Side chain choices in a minibinder against a Rhodanobacter antitoxin domain protein

The target is an antitoxin Xre/MbcA/ParS-like toxin-binding domain-containing protein from an unclassified Rhodanobacter.

Target sequence, possibly one domain of the protein: MNNSMSRLSSTPLRAHGSYPAIQCAATAAVLRWAARIDADDAHALNWFRTVQIHELGNKTAAELVRDGAHDEVIRFLEEIIAGCRG

Starting minibinder, 93 residues: MSAVDEADMLLRQLVEALENADLISITRLLKEIVGSKDPYLQQFVWENGRAYTNVFFVDPKDKKKLRRAFRRLKEAAEENIRLLAEEREIQAQ

The two are predicted to dock like this:
Amino acid sequence: MNNSMSRLSSTPLRAHGSYPAIQCAATAAVLRWAARIDADDAHALNWFRTVQIHELGNKTAAELVRDGAHDEVIRFLEEIIAGCRG
Amino acid sequence: MSAVDEADMLLRQLVEALENADLISITRLLKEIVGSKDPYLQQFVWENGRAYTNVFFVDPKDKKKLRRAFRRLKEAAEENIRLLAEEREIQAQ
Repeated sequence: MNNSMSRLSSTPLRAHGSYPAIQCAATAAVLRWAARIDADDAHALNWFRTVQIHELGNKTAAELVRDGAHDEVIRFLEEIIAGCRG
Repeated sequence: MSAVDEADMLLRQLVEALENADLISITRLLKEIVGSKDPYLQQFVWENGRAYTNVFFVDPKDKKKLRRAFRRLKEAAEENIRLLAEEREIQAQ
């Protein structure tokens, strides 16, 4: 767990230089969660970029990631997976 | 030497995927690169994450903007491949 050679130890969660790396990681995380529902990567990517989520203010997953709200998207996907079991 | 070689391999795959407009491979590579503990790939994400995410944020129907996003990310990957070649030379001394 020691990653001191990278800029991660100096990565401020609130600074300008951290937003693009955070958005990149958030995009990957959301797409990983979406793939658990839809194994077709093309469908998951199209959903990420174009499909508005009514429960989350009619924003796409991409818009929510740009807004810093990727945790809300992941929670939404978790609820879908739990409901699909039901 | 596997860290330099691993980063070089993945970034070359990314360049090829961008040249072919292969969004499926670009997506798979994003997941591999972001999840990697390779310090060169972590640095690539730190410096170029905006260029990478822009590929996913551009409206897929706007083909000109999408091609520009691909080109910018490809240029960043190519620059990092050059830096890895320099690092490999340093490590060989």

The site is mostly helical. Target P20, A21, C24, A25, T27 and A28 form a largely nonpolar surface of small side chains, while target L45, F48 and A62 offer further nonpolar contacts. The site's charged residues include R14, R32, D40, D41, R49 and R66. The binder meets the site mainly with helices 2 and 3.

All structures and outcomes here are computed predictions about the interface, not measurements. Each design is compared with the parent sequence, the best one up to that point.

Predicted binding under binder mutation L66->Q is preserved. The helix 4 leucine only grazes target R49, whereas glutamine hydrogen bonds to it. The added bond brings no clear advantage, so the parent sequence stays.

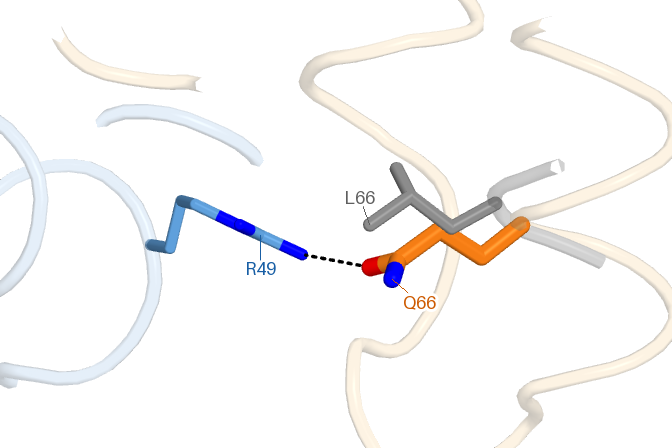
L66->Q beside target R49, with the old side chain gray, the new one orange and target residues blue. Each close-up shows one of several predicted models, with close polar atoms joined by dashes; the description keeps to bonds found in a majority of the models.

The computed verdict on K31->E/V34->I is much worse binding. In the parent, binder K31 forms a salt bridge with target D41 and contacts target R32, while binder V34 rests on target C24, A25 and A28. The variant has no reliable pose. Repulsion from target D41 is a plausible cause, though the larger isoleucine may contribute.

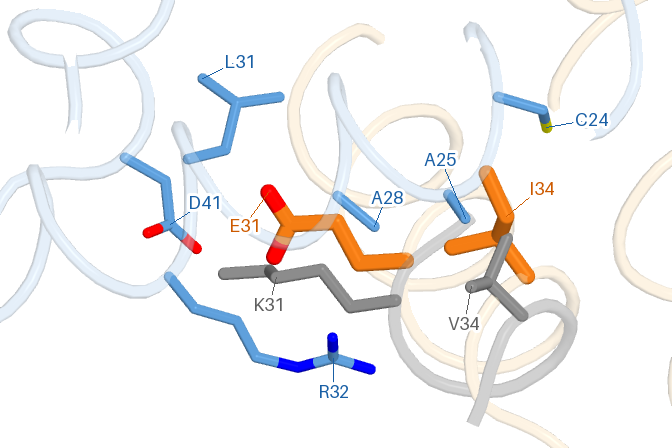
K31->E/V34->I laid onto the parent pose, with target C24, A25, A28, R32 and D41.

Versus the parent sequence, Q43->R/F57->W is predicted to be a far weaker binder. Binder Q43 hardly reaches target R7, but binder F57 nestles against target F48, A62 and R66. The variant cannot be placed confidently. Tryptophan may be too bulky, or the new arginine may repel target R7.

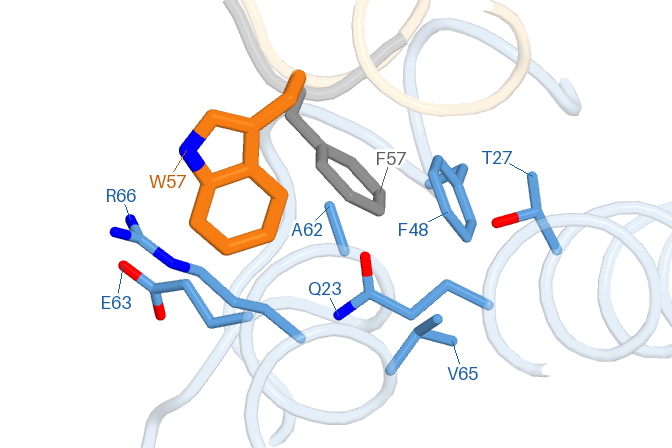
F57->W among target F48, A62, V65 and R66.

Q43->A/G49->V scores as a large predicted loss. Binder Q43 is peripheral, and binder G49 lies just within reach of target P20 and C24. No dependable complex emerges, perhaps because a branched side chain at 49 holds the helices apart.

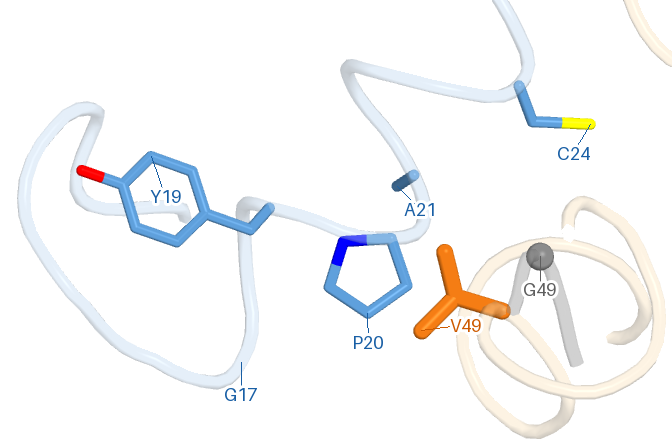
G49->V laid onto the parent pose, near target P20, A21 and C24.

Modelled binding under V55->H/F57->V is severely impaired. Binder V55 only brushes target R49, and the variant's placement is uncertain. Valine at 57 may be too short to span target F48, A62 and R66, although the histidine's effect cannot be separated out.

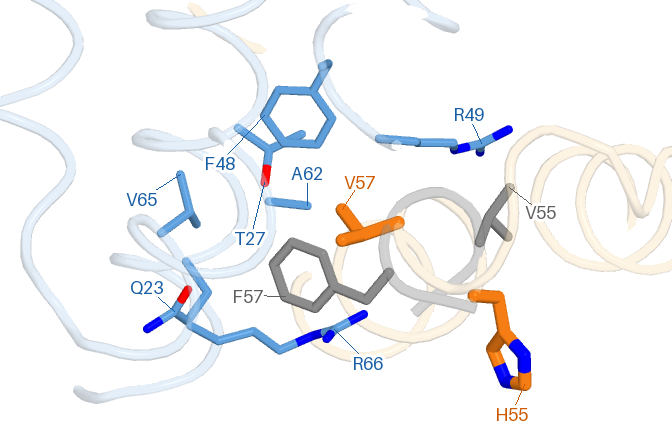
V55->H/F57->V with target F48, R49, A62 and R66.

For L30->F/V34->F, the predicted verdict is worse binding. Binder L30 and V34 together cover target C24, A25, T27 and A28. The variant finds no convincing pose, suggesting that this closely packed surface cannot accommodate both rings.

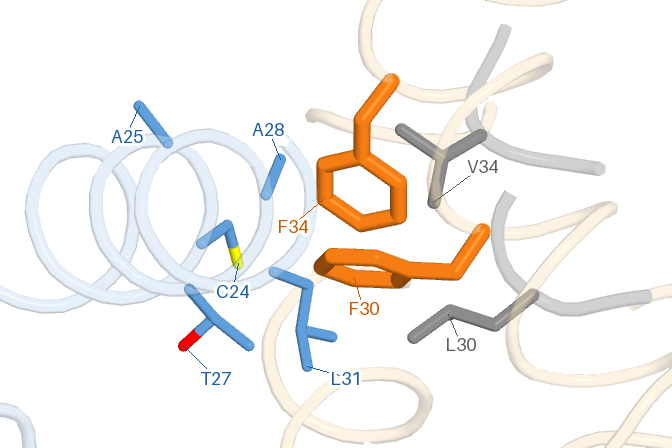
L30->F/V34->F facing target C24, A25, T27 and A28.

Against the parent sequence, I24->R/R50->Q is expected to be the stronger binder. Binder I24 lies against target D41 and A42. Arginine keeps the A42 contact and adds a salt bridge to target D40, while binder position 50 touches target P20 before and after. Matching the acidic patch is a likely benefit, but neither mutation is tested alone. Both carry forward.

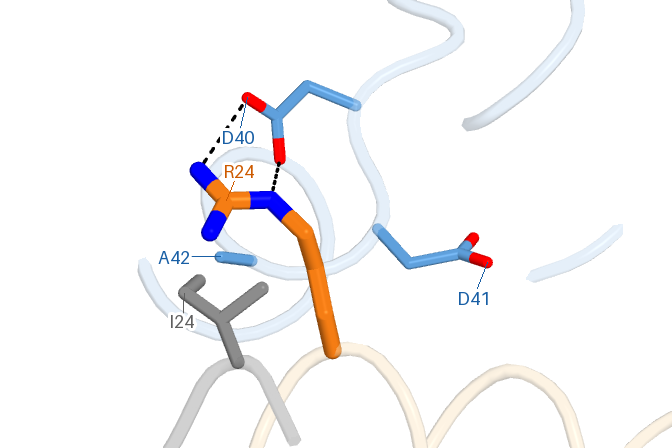
I24->R beside target D40, D41 and A42.

W46->E/T53->L scores as a large predicted gain. Binder W46 lies across target H16, G17 and S18, whereas glutamate keeps the G17 contact and hydrogen bonds with S18. Leucine at binder 53 retains threonine's contacts with target Q23 and C24 and also reaches P20. Polar pairing and broader nonpolar packing may both help, and the pair enters the parent sequence.

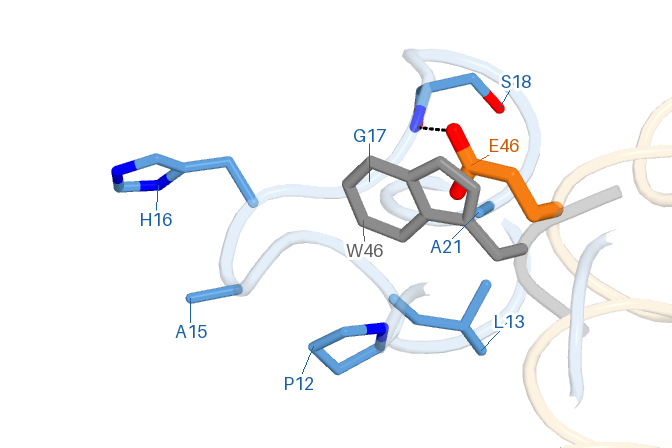
W46->E near target H16, G17 and S18.

Predicted binding under G49->W is severely impaired. Glycine sits close to target P20 and C24, and with tryptophan there is no trustworthy pose. This single mutation supports the inference that binder position 49 has little room for a side chain.

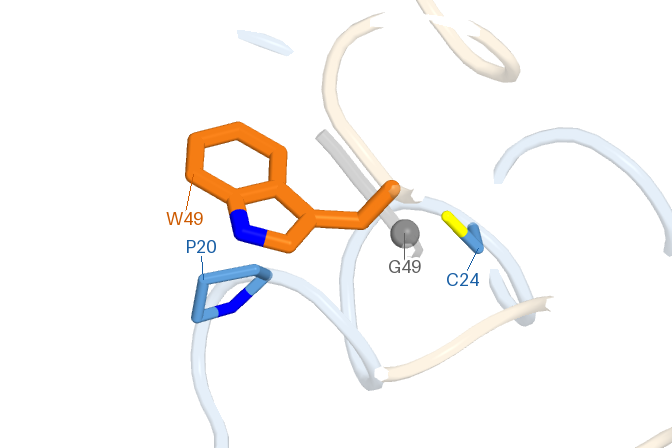
G49->W with target P20 and C24.

The modelled verdict on L23->V/R24->Q is worse binding. Valine nearly loses the leucine's contact with target L45, and glutamine replaces the salt bridge to target D40 with a hydrogen bond. Shorter reach, lost charge or both could be responsible.

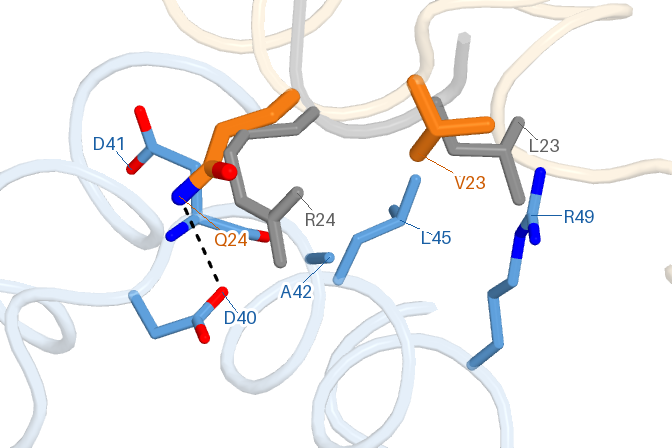
L23->V/R24->Q with target D40, D41, A42 and L45.

Compared with the parent sequence, F57->R is predicted to bind far more weakly. Arginine hydrogen bonds to target Q23 but gives up the ring's packing against target F48, A62 and R66, and brings a positive charge near R66. Binder L30 also loses its contacts. Position 57 appears to need a nonpolar group.

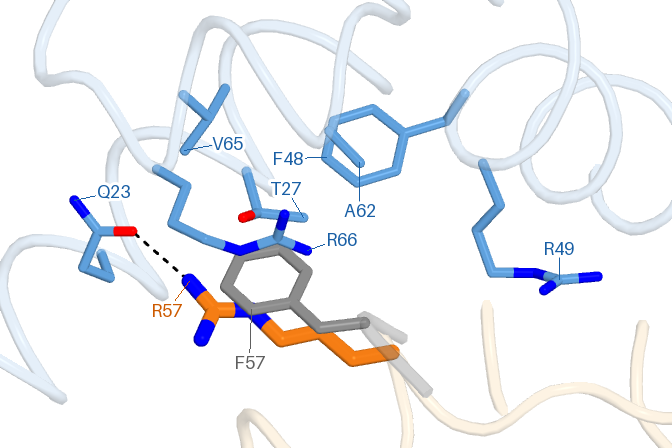
F57->R among target Q23, F48, A62 and R66.

E47->D/Q50->P registers a large computed loss. Neither acid at binder 47 has a lasting target contact, and proline still touches target P20 as glutamine does. These contacts do not explain the loss; proline may disturb helix 3.

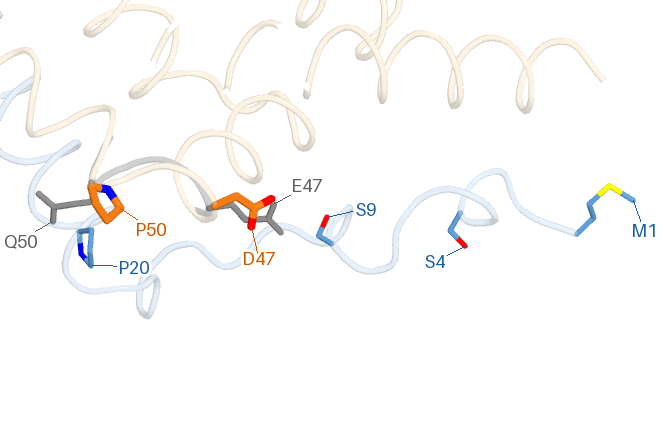
E47->D/Q50->P with target M1, S4, S9 and P20.

Predicted binding under Y52->I is improved. Tyrosine only skims target C24, whereas isoleucine packs against it. Binder V55 and F56 gain backbone hydrogen bonds to target R49 and binder L23 reaches target A42, although binder L30 loses its packing. The smaller side chain may let helix 3 seat better. This mutation carries forward.

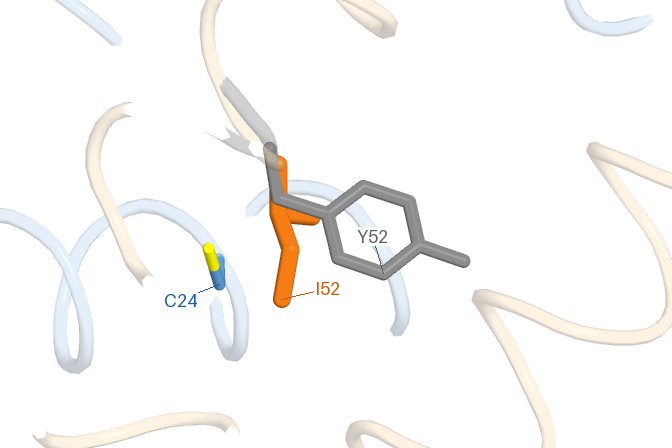
Y52->I beside target C24.

For L53->Q, the computed verdict is worse binding. Glutamine keeps contact with target Q23 and C24 and adds a hydrogen bond to Q23, but lacks leucine's contact with target P20. The bond apparently does not repay the lost nonpolar packing.

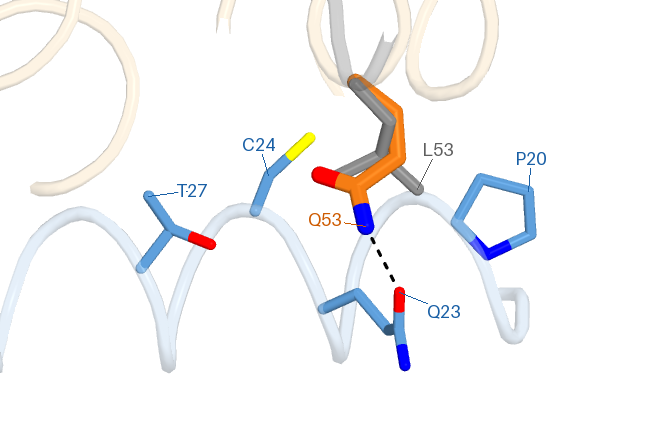
L53->Q with target P20, Q23 and C24.

Versus the parent sequence, Q50->F/F56->A is expected to be a far weaker binder. Binder Q50 touches target P20, and binder F56 lies against target T27 and L31. The variant has no well-defined pose. Removing the ring at 56 could leave a gap, while adding one at 50 could crowd the interface.

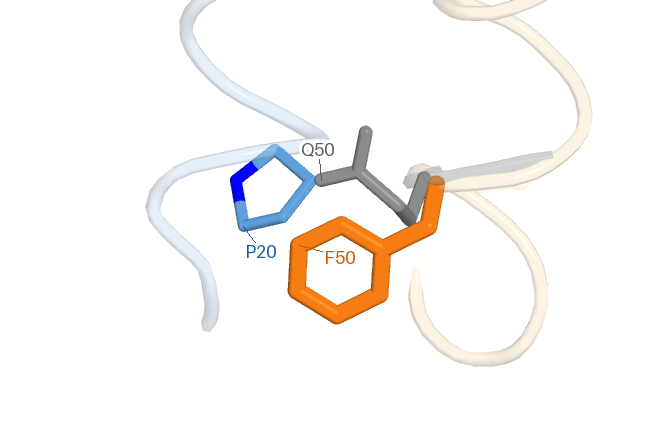
Q50->F laid onto the parent pose, beside target P20.

V45->E/L53->T scores as a large predicted loss. Binder V45 packs against target A21, which glutamate scarcely touches. Threonine hydrogen bonds to the backbone of target P20 but gives up leucine's packing on target P20 and C24, and binder E46 loses some contacts too. Polar replacements seem poorly suited to this nonpolar stretch.

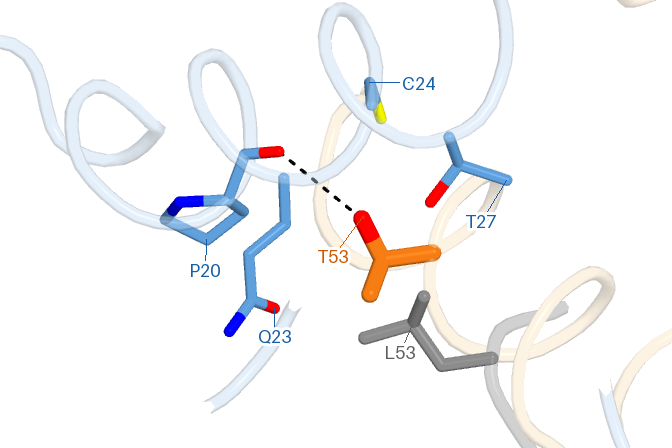
L53->T with target P20, Q23 and C24.

Modelled binding under E46->Y/F56->D is severely impaired. In the parent, binder E46 forms a salt bridge with target R14 and a hydrogen bond to the backbone of target S18. The variant cannot be positioned reliably. Losing that salt bridge may matter, as may putting a charge where binder F56 meets target T27 and L31.

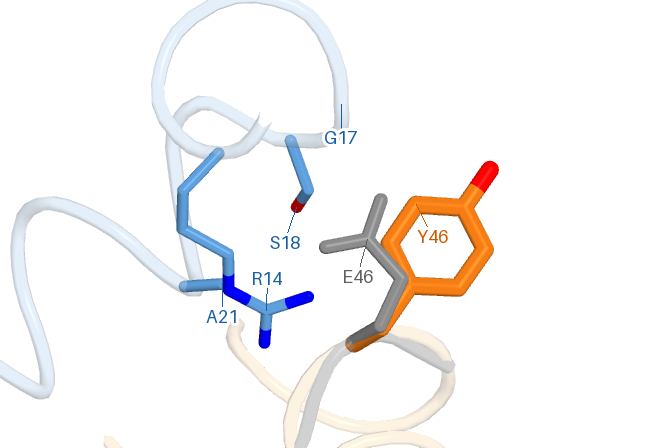
E46->Y laid onto the parent pose, with target R14, G17 and S18.

The predicted verdict on P60->D is steady binding. The loop proline makes only glancing contact with target R49, while aspartate forms a salt bridge with it. Contacts lost at binder L23, K31 and E46 may offset this, and the mutation is not kept.

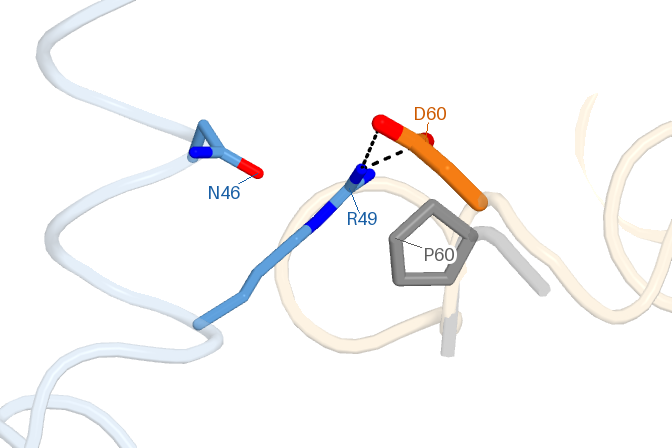
P60->D near target N46 and R49.

The best design overall carries I24->R/W46->E/R50->Q/Y52->I/T53->L. It is predicted to bind far better than the start, and its interface is modelled with confidence.

Final sequence: MSAVDEADMLLRQLVEALENADLRSITRLLKEIVGSKDPYLQQFVEENGQAILNVFFVDPKDKKKLRRAFRRLKEAAEENIRLLAEEREIQAQ

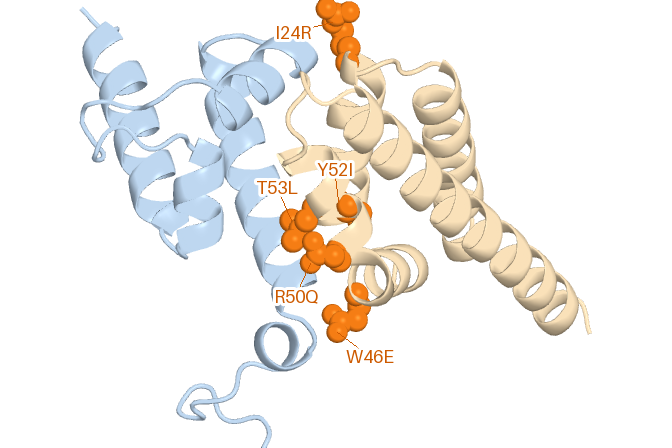
The final complex, with the target pale blue, the binder pale orange and side chains that differ from the start as orange spheres.

The predictions favor a binder that covers the target helix from P20 to A28 with aliphatic side chains, here binder V34, V45, I52 and L53, and keeps glycine at 49. They also favor binder L23 against target A42 and L45, binder F56 against target T27 and L31, and binder F57 against target F48, A62 and R66. Around this core, the preferred design pairs binder R24, K31 and E46 with target D40, D41 and R14 respectively, and offers backbone hydrogen bonds from binder V55, F56 and V58 to target R49. Single mutations support the choices at binder 49, 52, 53 and 57, while the others rest on paired mutations and modelled contacts.

The predictions disfavor bulk at binder 49, rings at both 30 and 34, like charges facing each other, and probably proline within helix 3. They also disfavor giving up nonpolar packing at binder 53 or 57 in exchange for a hydrogen bond.